# Nanobody design review: a pentapeptide repeat-containing protein

The target is a pentapeptide repeat-containing protein from Enterobacteriaceae.

Target sequence: MLTPQVIREATSFAFNNAILKNEKIIAYNLIGTSIINKCNLNNCLIDTYRDHGSHSRIEVLNGKVVNSLFKIDGDLLLFENFIESSVLNSKGKLHIKNGVLQDSFIRLNSGISLQLDGVESRSIDIDNTGERLSEFSIKGLLVDCVLRGLVTFSGIVNAIIYSSVLRSCFFENTSFESTVINKCNLQRVVFMNCNLKNITFSHCNIVERPLVLEGCDVTGAHFLNIPKGAINFINCYGAEKVHFIK

Starting nanobody, numbered sequentially rather than by an antibody scheme: QVQLVESGGGSVQAGGSLRLSCAASGNTDSIKIYGWFRQGPGKEREGVASIFDETGRIYYTDSVKGRFTISQDNAKNTIYLQMNSLKPEDTAMYFCAGKRKYTRGGLRPKSYDYWGRGTQVTVSS

Here is the predicted structure of the unmutated complex.
Amino acid sequence: MLTPQVIREATSFAFNNAILKNEKIIAYNLIGTSIINKCNLNNCLIDTYRDHGSHSRIEVLNGKVVNSLFKIDGDLLLFENFIESSVLNSKGKLHIKNGVLQDSFIRLNSGISLQLDGVESRSIDIDNTGERLSEFSIKGLLVDCVLRGLVTFSGIVNAIIYSSVLRSCFFENTSFESTVINKCNLQRVVFMNCNLKNITFSHCNIVERPLVLEGCDVTGAHFLNIPKGAINFINCYGAEKVHFIK
Amino acid sequence: QVQLVESGGGSVQAGGSLRLSCAASGNTDSIKIYGWFRQGPGKEREGVASIFDETGRIYYTDSVKGRFTISQDNAKNTIYLQMNSLKPEDTAMYFCAGKRKYTRGGLRPKSYDYWGRGTQVTVSS
């Protein structure tokens, strides 16, 4: 059994240039920014709690994270890391920028924001069981990912989403301008009032019900190897000019 | 070194219920995801349900949703599979399994590192 390191009296913590292996860090009542910088984490648990009125932020920078679990009752920011075989669970903002994220899980039980910004994402399972995301952004490349239960109210997606699964996703007032969705399975996916200018859907398997585009701008959209009956256009701008190409 | 021992199998009429238990011992802190699997006569082993150790996130194969419930006790040493409304098609050897890493494939047998010996469930019509 791993012996936890319990932090009760400090308002933040920091680790720099450390190797953390098989560590359980349980921190209470953090109110500032805690930093894990240039660290190598293997099989670690980082678990934070809020008692009253506090809001913690954990920044993980320039490191390696393997087979570790972050249970963050606050914001979790991971910049310039190599992350694999890990679980990222944040009740606040979750922002991953640059670096590599592979064969890992993002869990949004009560989270309010998800941003994937330039991170090389491969084989990621994103599961939102919480409420609508007030901030949502994906920029870059997603390969072999599963995006499950995403409900957005605003956001910007400028990405190539390849060989992936979107399941039970509802995107509202979100831009997917110039995004490419290629060789994906789409199940119960709705775009409402979205900017879909120059979006490409290519070689996608649309299952169970049609892909719903309601109130969207589809100017310049391309549908490659997508049956016309698989798309339900409702009050869309530019729909008469879309191209269904084989 | 992890040992997984299943119990609770047996014979039951269609529509009946059984509860399977999986007792985990040894270095159980190394297990990140538990799964229940089954193998029917002449069939390949298939995933039934999985549960993450620290978050409690649960996944089921479609054929058992609404009928089976996976759970874990407070000490995290016993994993259960409550099987209700059993059908003859549920007849199989049931296996408990454990996975050392937070990787995908929670219902894929090849992704699991530790296996129990299995317990037989037989559902008669």
């Amino acid at each position: 059994m791993l012996t936890p390191q319990v932090i009760r009296e400090a308002t933040s913590f920091a680790f720099n240039n450390a190797i953390l292996k098989n560590e359980k860090i349980i921190a209470y009542n953090l109110i500032g920014t805690s930093i894990i910088n240039k660290c190598n984490l293997n099989n670690c648990l980082i678990d934070t709690y809020r008692d009253h009125g506090s809001h913690s932020r954990i920044e993980v920078l320039n490191g390696k994270v393997v087979n570790s679990l972050f249970k963050i009752d606050g914001d979790l920011l991971l910049f310039e890391n190599f992350i694999e075989s890990s679980v990222l669970n944040s009740k606040g903002k979750l922002h991953i920028k640059n670096g590599v994220l592979q064969d890992s899980f993002i869990r949004l039980n009560s989270g309010i924001s998800l941003q994937l910004d330039g991170v090389e994402s491969r084989s990621i399972d994103i599961d939102n069981t919480g409420e609508r995301l007030s901030e949502f952004s994906i920029k870059g490349l997603l390969v072999d990912c599963v995006l499950r239960g995403l409900v957005t109210f605003s956001g910007i997606v400028n990405a190539i989403i390849y060989s992936s699964v979107l399941r039970s996703c509802f995107f509202e007032n979100t831009s997917f301008e110039s995004t490419v969705i290629n060789k994906c399975n789409l199940q119960r996916v709705v775009f409402m009032n979205c900017n879909l200018k120059n979006i490409t859907f290519s070689h996608c398997n649309i299952v169970e019900r049609p892909l719903v585009l309601e109130g969207c701008d589809v100017t310049g959209a391309h549908f490659l190897n997508i049956p016309k009956g698989a798309i339900n256009f409702i009050n869309c701008y530019g729909a008469e000019k879309v191209h269904f190409i084989k | 070194q992890v040992q997984l021992v299943e119990s609770g199998g047996g014979s039951v009429q269609a529509g009946g219920s059984l509860r399977l238990s999986c007792a985990a011992s040894g270095n159980t802190d190394s297990i990140k995801i538990y799964g229940w699997f089954r193998q029917g006569p002449g069939k390949e082993r298939e995933g039934v349900a999985s549960i993450f150790d620290e978050t409690g996130r649960i996944y089921y194969t479609d054929s058992v949703k609404g009928r089976f419930t996976i759970s874990q006790d407070n000490a995290k040493n016993t994993i259960y599979l409550q099987m209700n409304s059993l059908k003859p098609e549920d007849t199989a050897m049931y296996f408990c399994a454990g996975k050392r890493k937070y990787t995908r494939g929670g219902l894929r047998p090849k992704s699991y590192d530790y296996w129990g010996r299995g317990t037989q469930v037989t559902v008669s019509s």

Every structure here is a computer model, and every effect on binding is predicted from those models rather than measured.

## CDR1 and CDR3

The first mutant makes three substitutions in the starting nanobody: K32->F in CDR1, and K101->H and R104->N in CDR3. It is predicted to bind much more weakly. In the starting design, K32 hydrogen-bonds to target N43 and K101 rests against target N67. R104 lies along target F105, S123 and D125 and forms a salt bridge with D144. Phenylalanine cannot keep the hydrogen bond, nor asparagine the salt bridge, but the mutant cannot be placed reliably on the target and no single substitution can be blamed.

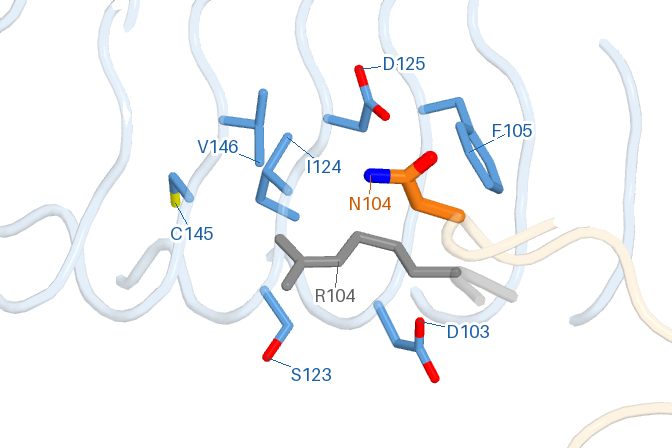
R104->N on the earlier design's pose, with the old side chain gray, the new one orange, and target residues including D103, F105, S123 and D125 blue. The close-ups each come from a single predicted structure, whose polar contacts are dashed; some don't hold up in repeat predictions, and the text doesn't count them.

## The CDR2 loop

T55->S removes a methyl group in CDR2 and is predicted to be neutral. Threonine touches target L69, whereas serine has no lasting partner. Binder F52 also loses its packing against target V87, as does Y102 against target N67. These small losses seem to cost little, and the starting design remains the current lead.

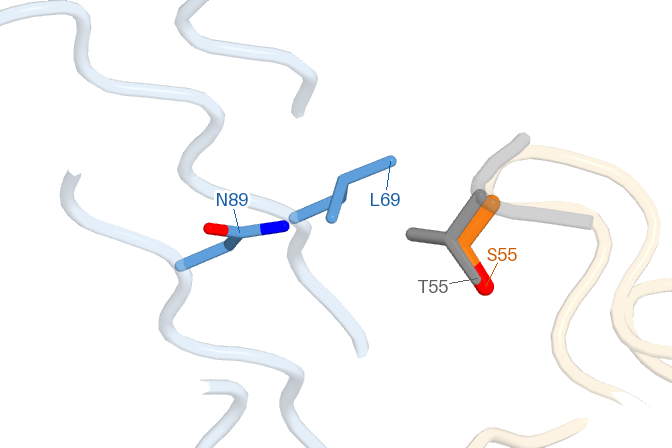
T55->S beside target L69 and N89.

Adding a hydroxyl with F52->Y is predicted to be harmful. The phenylalanine sits on a hydrophobic patch formed by target V87 and F105, and tyrosine keeps only F105. Binder Y59 loses its hydrogen bond to target D127, although D29 gains a salt bridge to target K24 and R57 settles against target R107. The patch may suit a ring with no polar group.

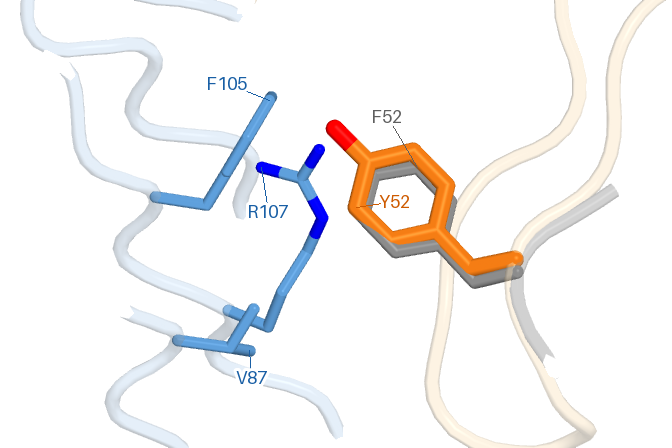
F52->Y with target V87, F105 and R107.

The next mutant, D53->T, is predicted to bind more tightly and becomes the current lead. Neither aspartate nor threonine holds a steady contact with the target here, so the contacts do not explain the gain. Removing a charge or adding a branched side chain might influence the shape of CDR2. T53 is carried forward.

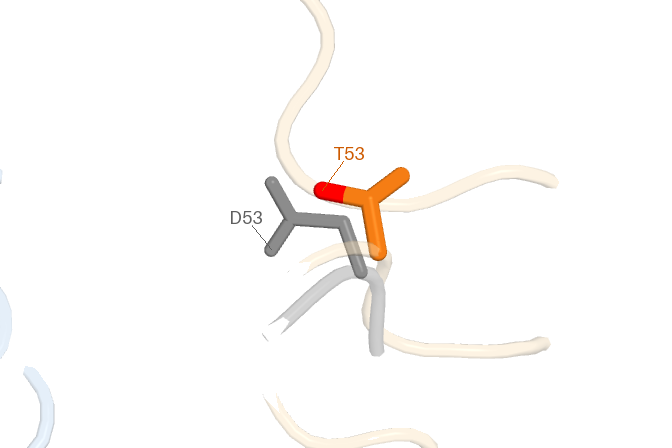
D53->T, with no target residue near enough to be drawn.

## CDR3 and CDR2 around target F105

In CDR3, R104->K is predicted to be deleterious. Arginine runs along target F105, S123, I124 and D125 and pairs with the charge of D144. Lysine keeps the contact with S123 and the hydrogen bonds to D103 and the D144 backbone, but loses the salt bridge and the remaining packing. The likely problem is that it gives up contacts without making new ones of its own.

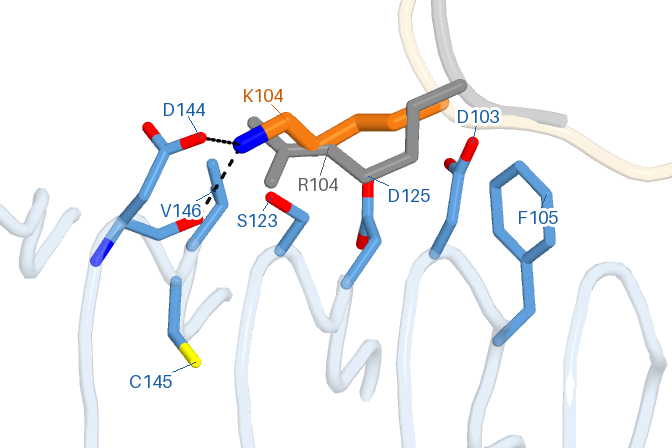
R104->K among target D103, F105, S123, D125 and D144.

Combining T55->A and R57->S in CDR2 with Y102->D in CDR3 is predicted to be very harmful. In the current lead, T55 touches target L69, and R57 forms a salt bridge with target D127 while sitting close to the like charges of R107 and R148. Binder Y102 spreads over target N67, S68, L69, S86 and V87. No dependable binding arrangement emerges for the mutant. A small, charged aspartate looks poorly suited to that uncharged surface, though all three side chains shrink and any could contribute.

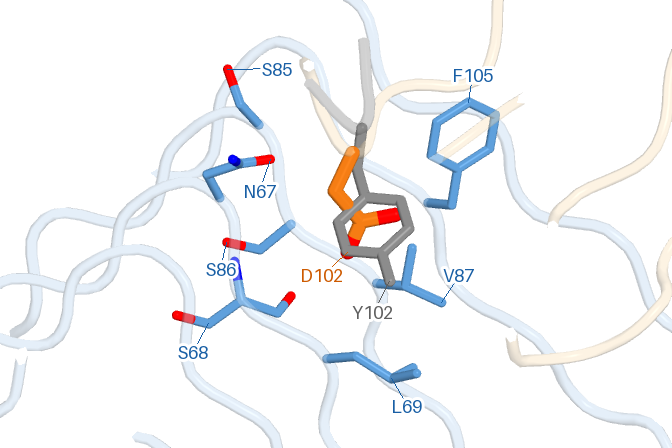
Y102->D laid onto the earlier design's pose, with target N67, S68, L69, S86 and V87.

A mutant carrying F52->L, Y102->D and R104->K is predicted to bind far more weakly. It removes the ring that meets target F105, the ring that covers target L69 and V87, and the arginine that pairs with target D144. Its position on the target is too uncertain to assign new contacts. R104->K is unfavorable alone, but the shares of the other two cannot be separated here.

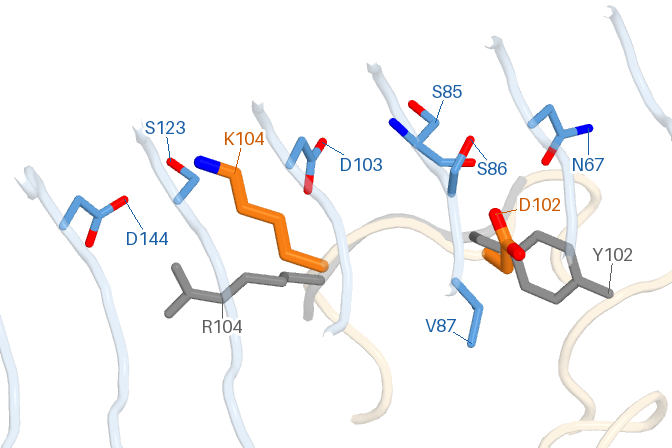
R104->K and Y102->D on the earlier design's pose, near target N67, V87, D103, S123 and D144.

On its own, F52->N is predicted to be strongly deleterious. A small polar amide replaces the ring lying against target F105, and the nanobody no longer takes up a well-defined position. Such a large effect from one substitution suggests that nonpolar packing at position 52 helps anchor CDR2.

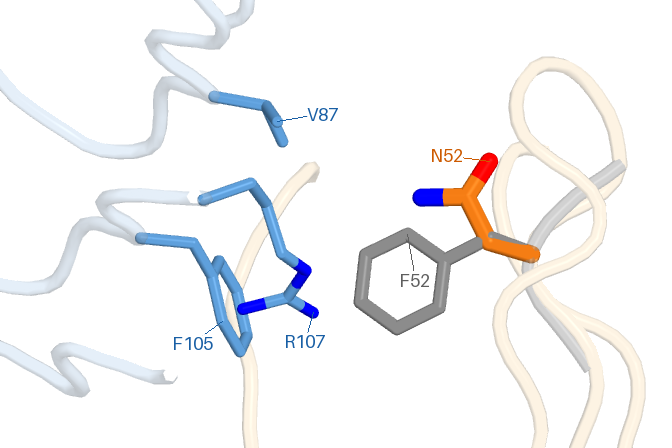
F52->N overlaid on the earlier design's pose, with target V87, F105 and R107.

With T103->G in CDR3, the nanobody is predicted to bind more weakly. Threonine packs against target D103, while glycine only grazes D103 and F105. The lost side-chain contact is a plausible cause, and glycine may also loosen the loop.

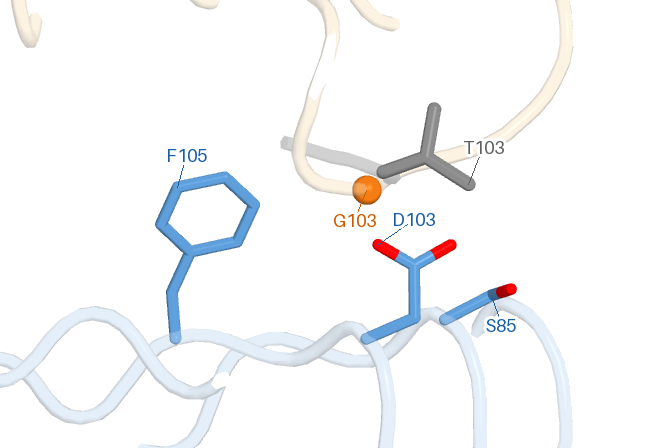
T103->G next to target S85, D103 and F105.

F52->H, a change of ring in CDR2, is predicted to be very harmful. Histidine still meets target F105, but the surrounding contacts shift. Binder T55 moves from target L69 to V87, F105 and R107, Y59 loses its hydrogen bond to target R107, and Y102 leaves target S86. The smaller, more polar ring may seat the loop differently. The D53->T design remains the current lead.

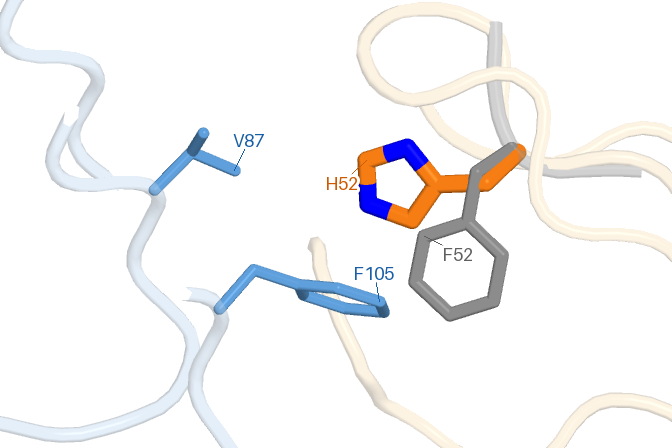
F52->H with target V87 and F105, the old binder laid onto the new pose.

## The target strands and the loops at N67 and D103

The next mutant joins T55->V and R57->Y in CDR2 with R104->S in CDR3. Together they are predicted to be beneficial, and all three are carried forward with T53 as the current lead.

V55 keeps the contact with target L69 and adds K71. Y57 gives up arginine's salt bridge to target D127, but it also removes a positive charge from beside target R107 and R148. Its ring lies across target K71, V87, N89 and R107, and it hydrogen-bonds to N89. Binder S104 trades arginine's long reach to target D144 for close packing and hydrogen bonding with D103, plus a hydrogen bond to the S123 backbone.

Elsewhere, binder I33 meets target F105, Y59 packs against target D127, and E54 leaves target L69 and forms a salt bridge with K24. Broader packing and less charge repulsion could explain the gain, but the credit belongs to the set.

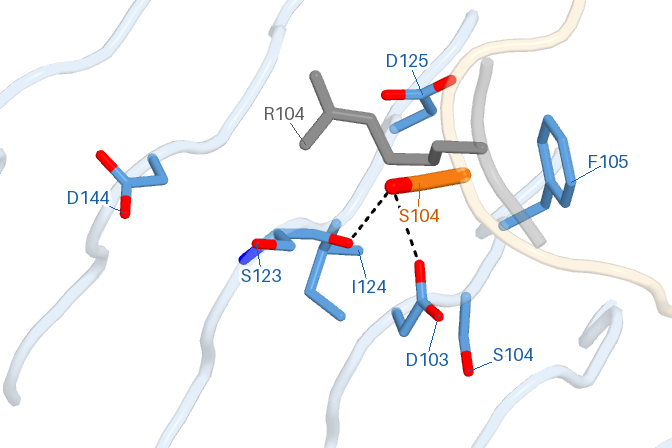
Binder R104->S with target D103, F105, S123, D125 and D144.

Making E54->D, Y57->V and Y102->F together is predicted to be highly deleterious. In the current lead, E54 pairs with target K24 and touches L45, Y57 hydrogen-bonds to target N89, and Y102 covers the surface from target N67 to F105. The mutant shortens the acid, removes one ring and strips the hydroxyl from the other. Its modelled placement is unreliable, so it is unclear which loss matters, or whether phenylalanine alone would be tolerated at 102.

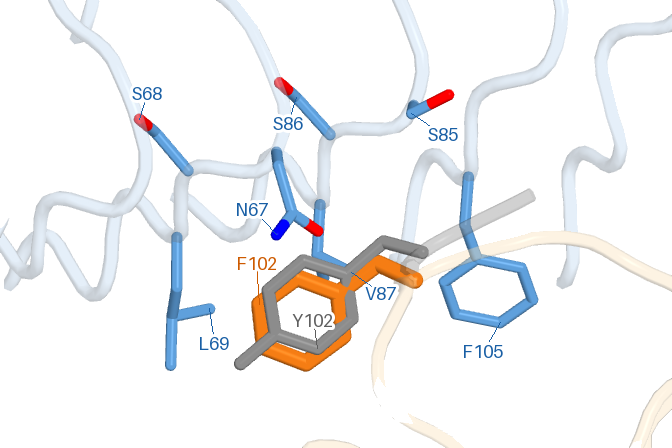
Y102->F among target N67, S68, L69, S86, V87 and F105.

Tested singly, F52->L gives a mutant that is predicted to bind much more weakly. Phenylalanine spans target V87 and F105 in the current lead, and leucine reaches only F105. The rest of CDR2 loosens too: E54 loses target K24, V55 loses target K71, and Y59 loses target D127. Hydrophobicity alone appears insufficient. Taken with tyrosine, asparagine and histidine, this points to a preference for a flat, wholly nonpolar ring.

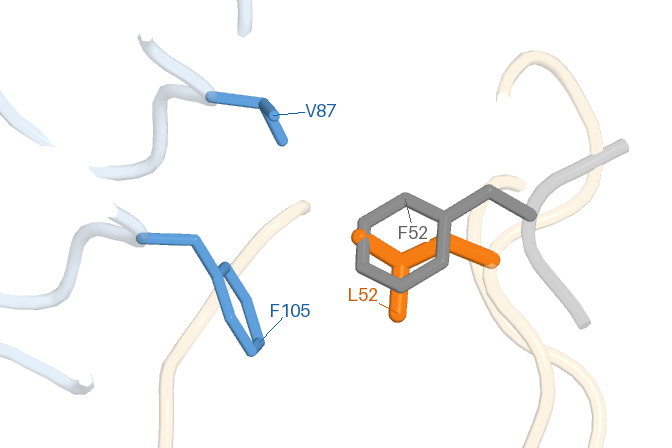
F52->L beside target V87 and F105.

T103->A in CDR3 is predicted to be harmful. Threonine's packing against target D103 gives way to faint contacts with S85, D103 and F105. Binder S104 gains a hydrogen bond between its backbone and that of target D103, apparently without making up the loss. As with glycine, the residue is probably too small for the site.

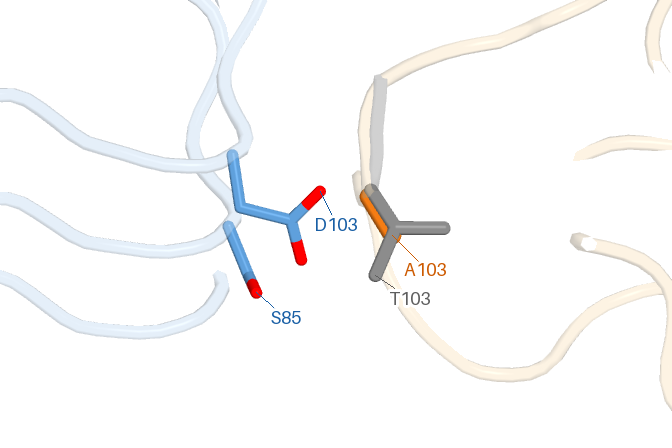
T103->A with target S85 and D103.

Nearby in CDR3, K101->H is predicted to be harmless, though it brings no gain and is not kept. Histidine leans on target N67 as lysine does, so this contact seems not to depend on lysine's charge or length. The result hints that the first mutant's large loss comes from its other substitutions, although the background differs.

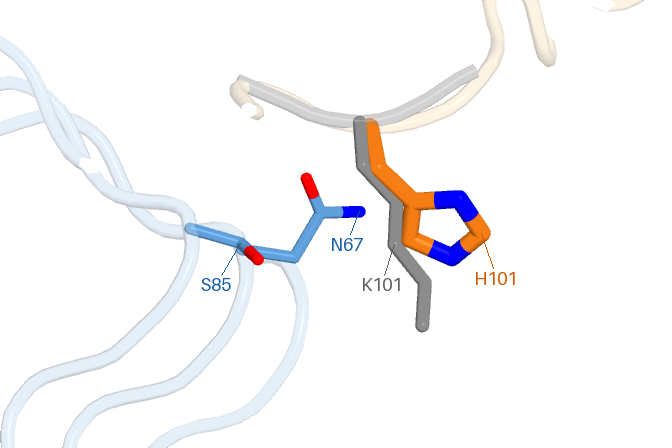
K101->H near target N67 and S85.

Y57->R restores the starting residue in CDR2 and is predicted to be very harmful. It removes the ring that covers target K71, V87, N89 and R107, along with the hydroxyl available to N89, and the model finds no convincing fit. Returning a positive charge to the neighborhood of target R107 probably adds to the cost. This isolates Y57 as important in the current lead. Arginine does support a defined interface in the earlier designs with T55 and R104, so the size of the penalty may depend on those positions.

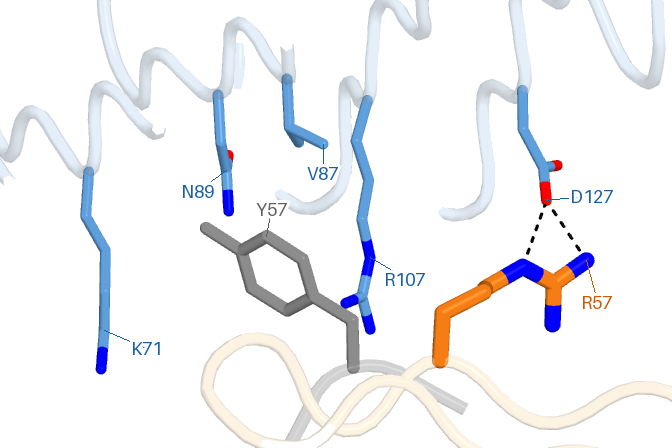
Y57->R among target K71, V87, N89, R107 and D127.

With Y57->E, Y102->H and S104->T, the nanobody is predicted to bind far more weakly. E57 forms a salt bridge with target R107, but it sits near the like charge of D127 and lacks tyrosine's contacts with K71, V87 and N89. Binder H102 hydrogen-bonds to target N67 and keeps S86 and V87, while losing S68, L69 and F105. Binder T104 holds on to target D103 and adds packing against target S104, F105 and D125, but loses the hydrogen bond to the S123 backbone.

Binder E54, V55 and Y59 also lose their contacts with target K24, K71 and D127, respectively. Reduced aromatic coverage is a reasonable explanation, though the three effects cannot be separated.

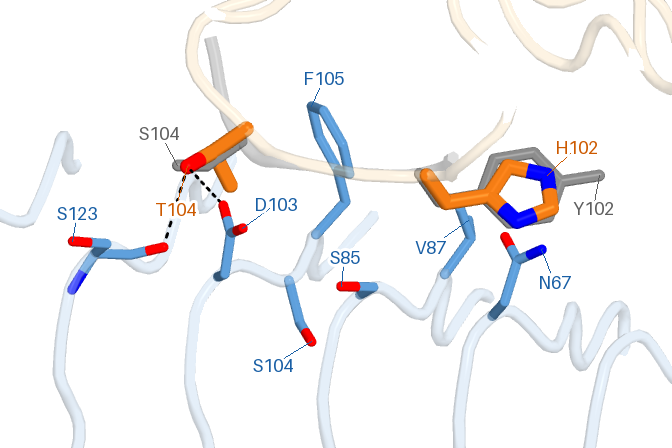
Binder Y102->H and S104->T with target N67, V87, D103, F105 and S123.

## The whole interface

The best design overall carries D53->T, T55->V, R57->Y and R104->S. It is predicted to bind much more tightly than the starting nanobody, and its interface is modelled with confidence.

Final sequence: QVQLVESGGGSVQAGGSLRLSCAASGNTDSIKIYGWFRQGPGKEREGVASIFTEVGYIYYTDSVKGRFTISQDNAKNTIYLQMNSLKPEDTAMYFCAGKRKYTSGGLRPKSYDYWGRGTQVTVSS

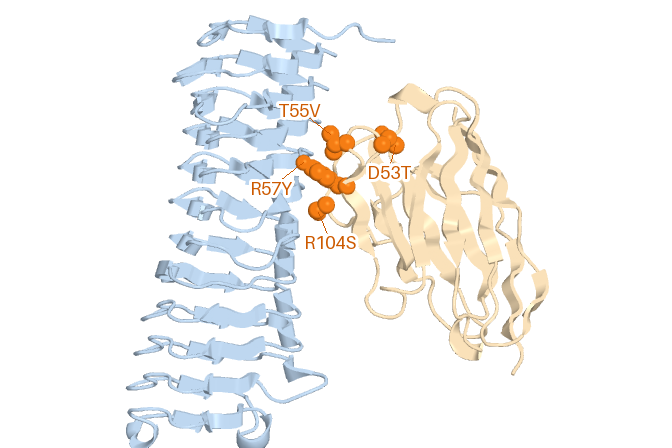
The final complex, with the target pale blue, the binder pale orange and the side chains that differ from the start as orange spheres.

The predictions favor a binder that lays aromatic rings across the target's strands around V87 and F105. Position 52 favors phenylalanine over every alternative tried. Position 57 favors tyrosine, which packs broadly and hydrogen-bonds to target N89 without adding a charge near R107 and D127. Y102 covers the adjoining surface toward target N67 and L69. Every mutant that replaces it fares much worse, although each also carries other substitutions.

Around these rings, the models favor threonine at 103 against target D103, and threonine over aspartate at 53 for reasons the contacts do not reveal. Valine at 55 and a small hydrogen-bonding serine at 104 are supported as part of a set with Y57. Position 101 accepts lysine or histidine. Polar contacts complete the modelled interface: binder K32 with target N43, E54 with target K24, Y59 with target R107, framework D62 with target R188, and the CDR3 backbone with target N67, D103 and D125.

The predictions argue against polar or aliphatic replacements at 52, a charged residue in place of Y57, glycine or alanine at 103, and lysine as a stand-in for arginine at 104. On this surface they favor keeping broad, uncharged ring contacts over trading them for a possible salt bridge.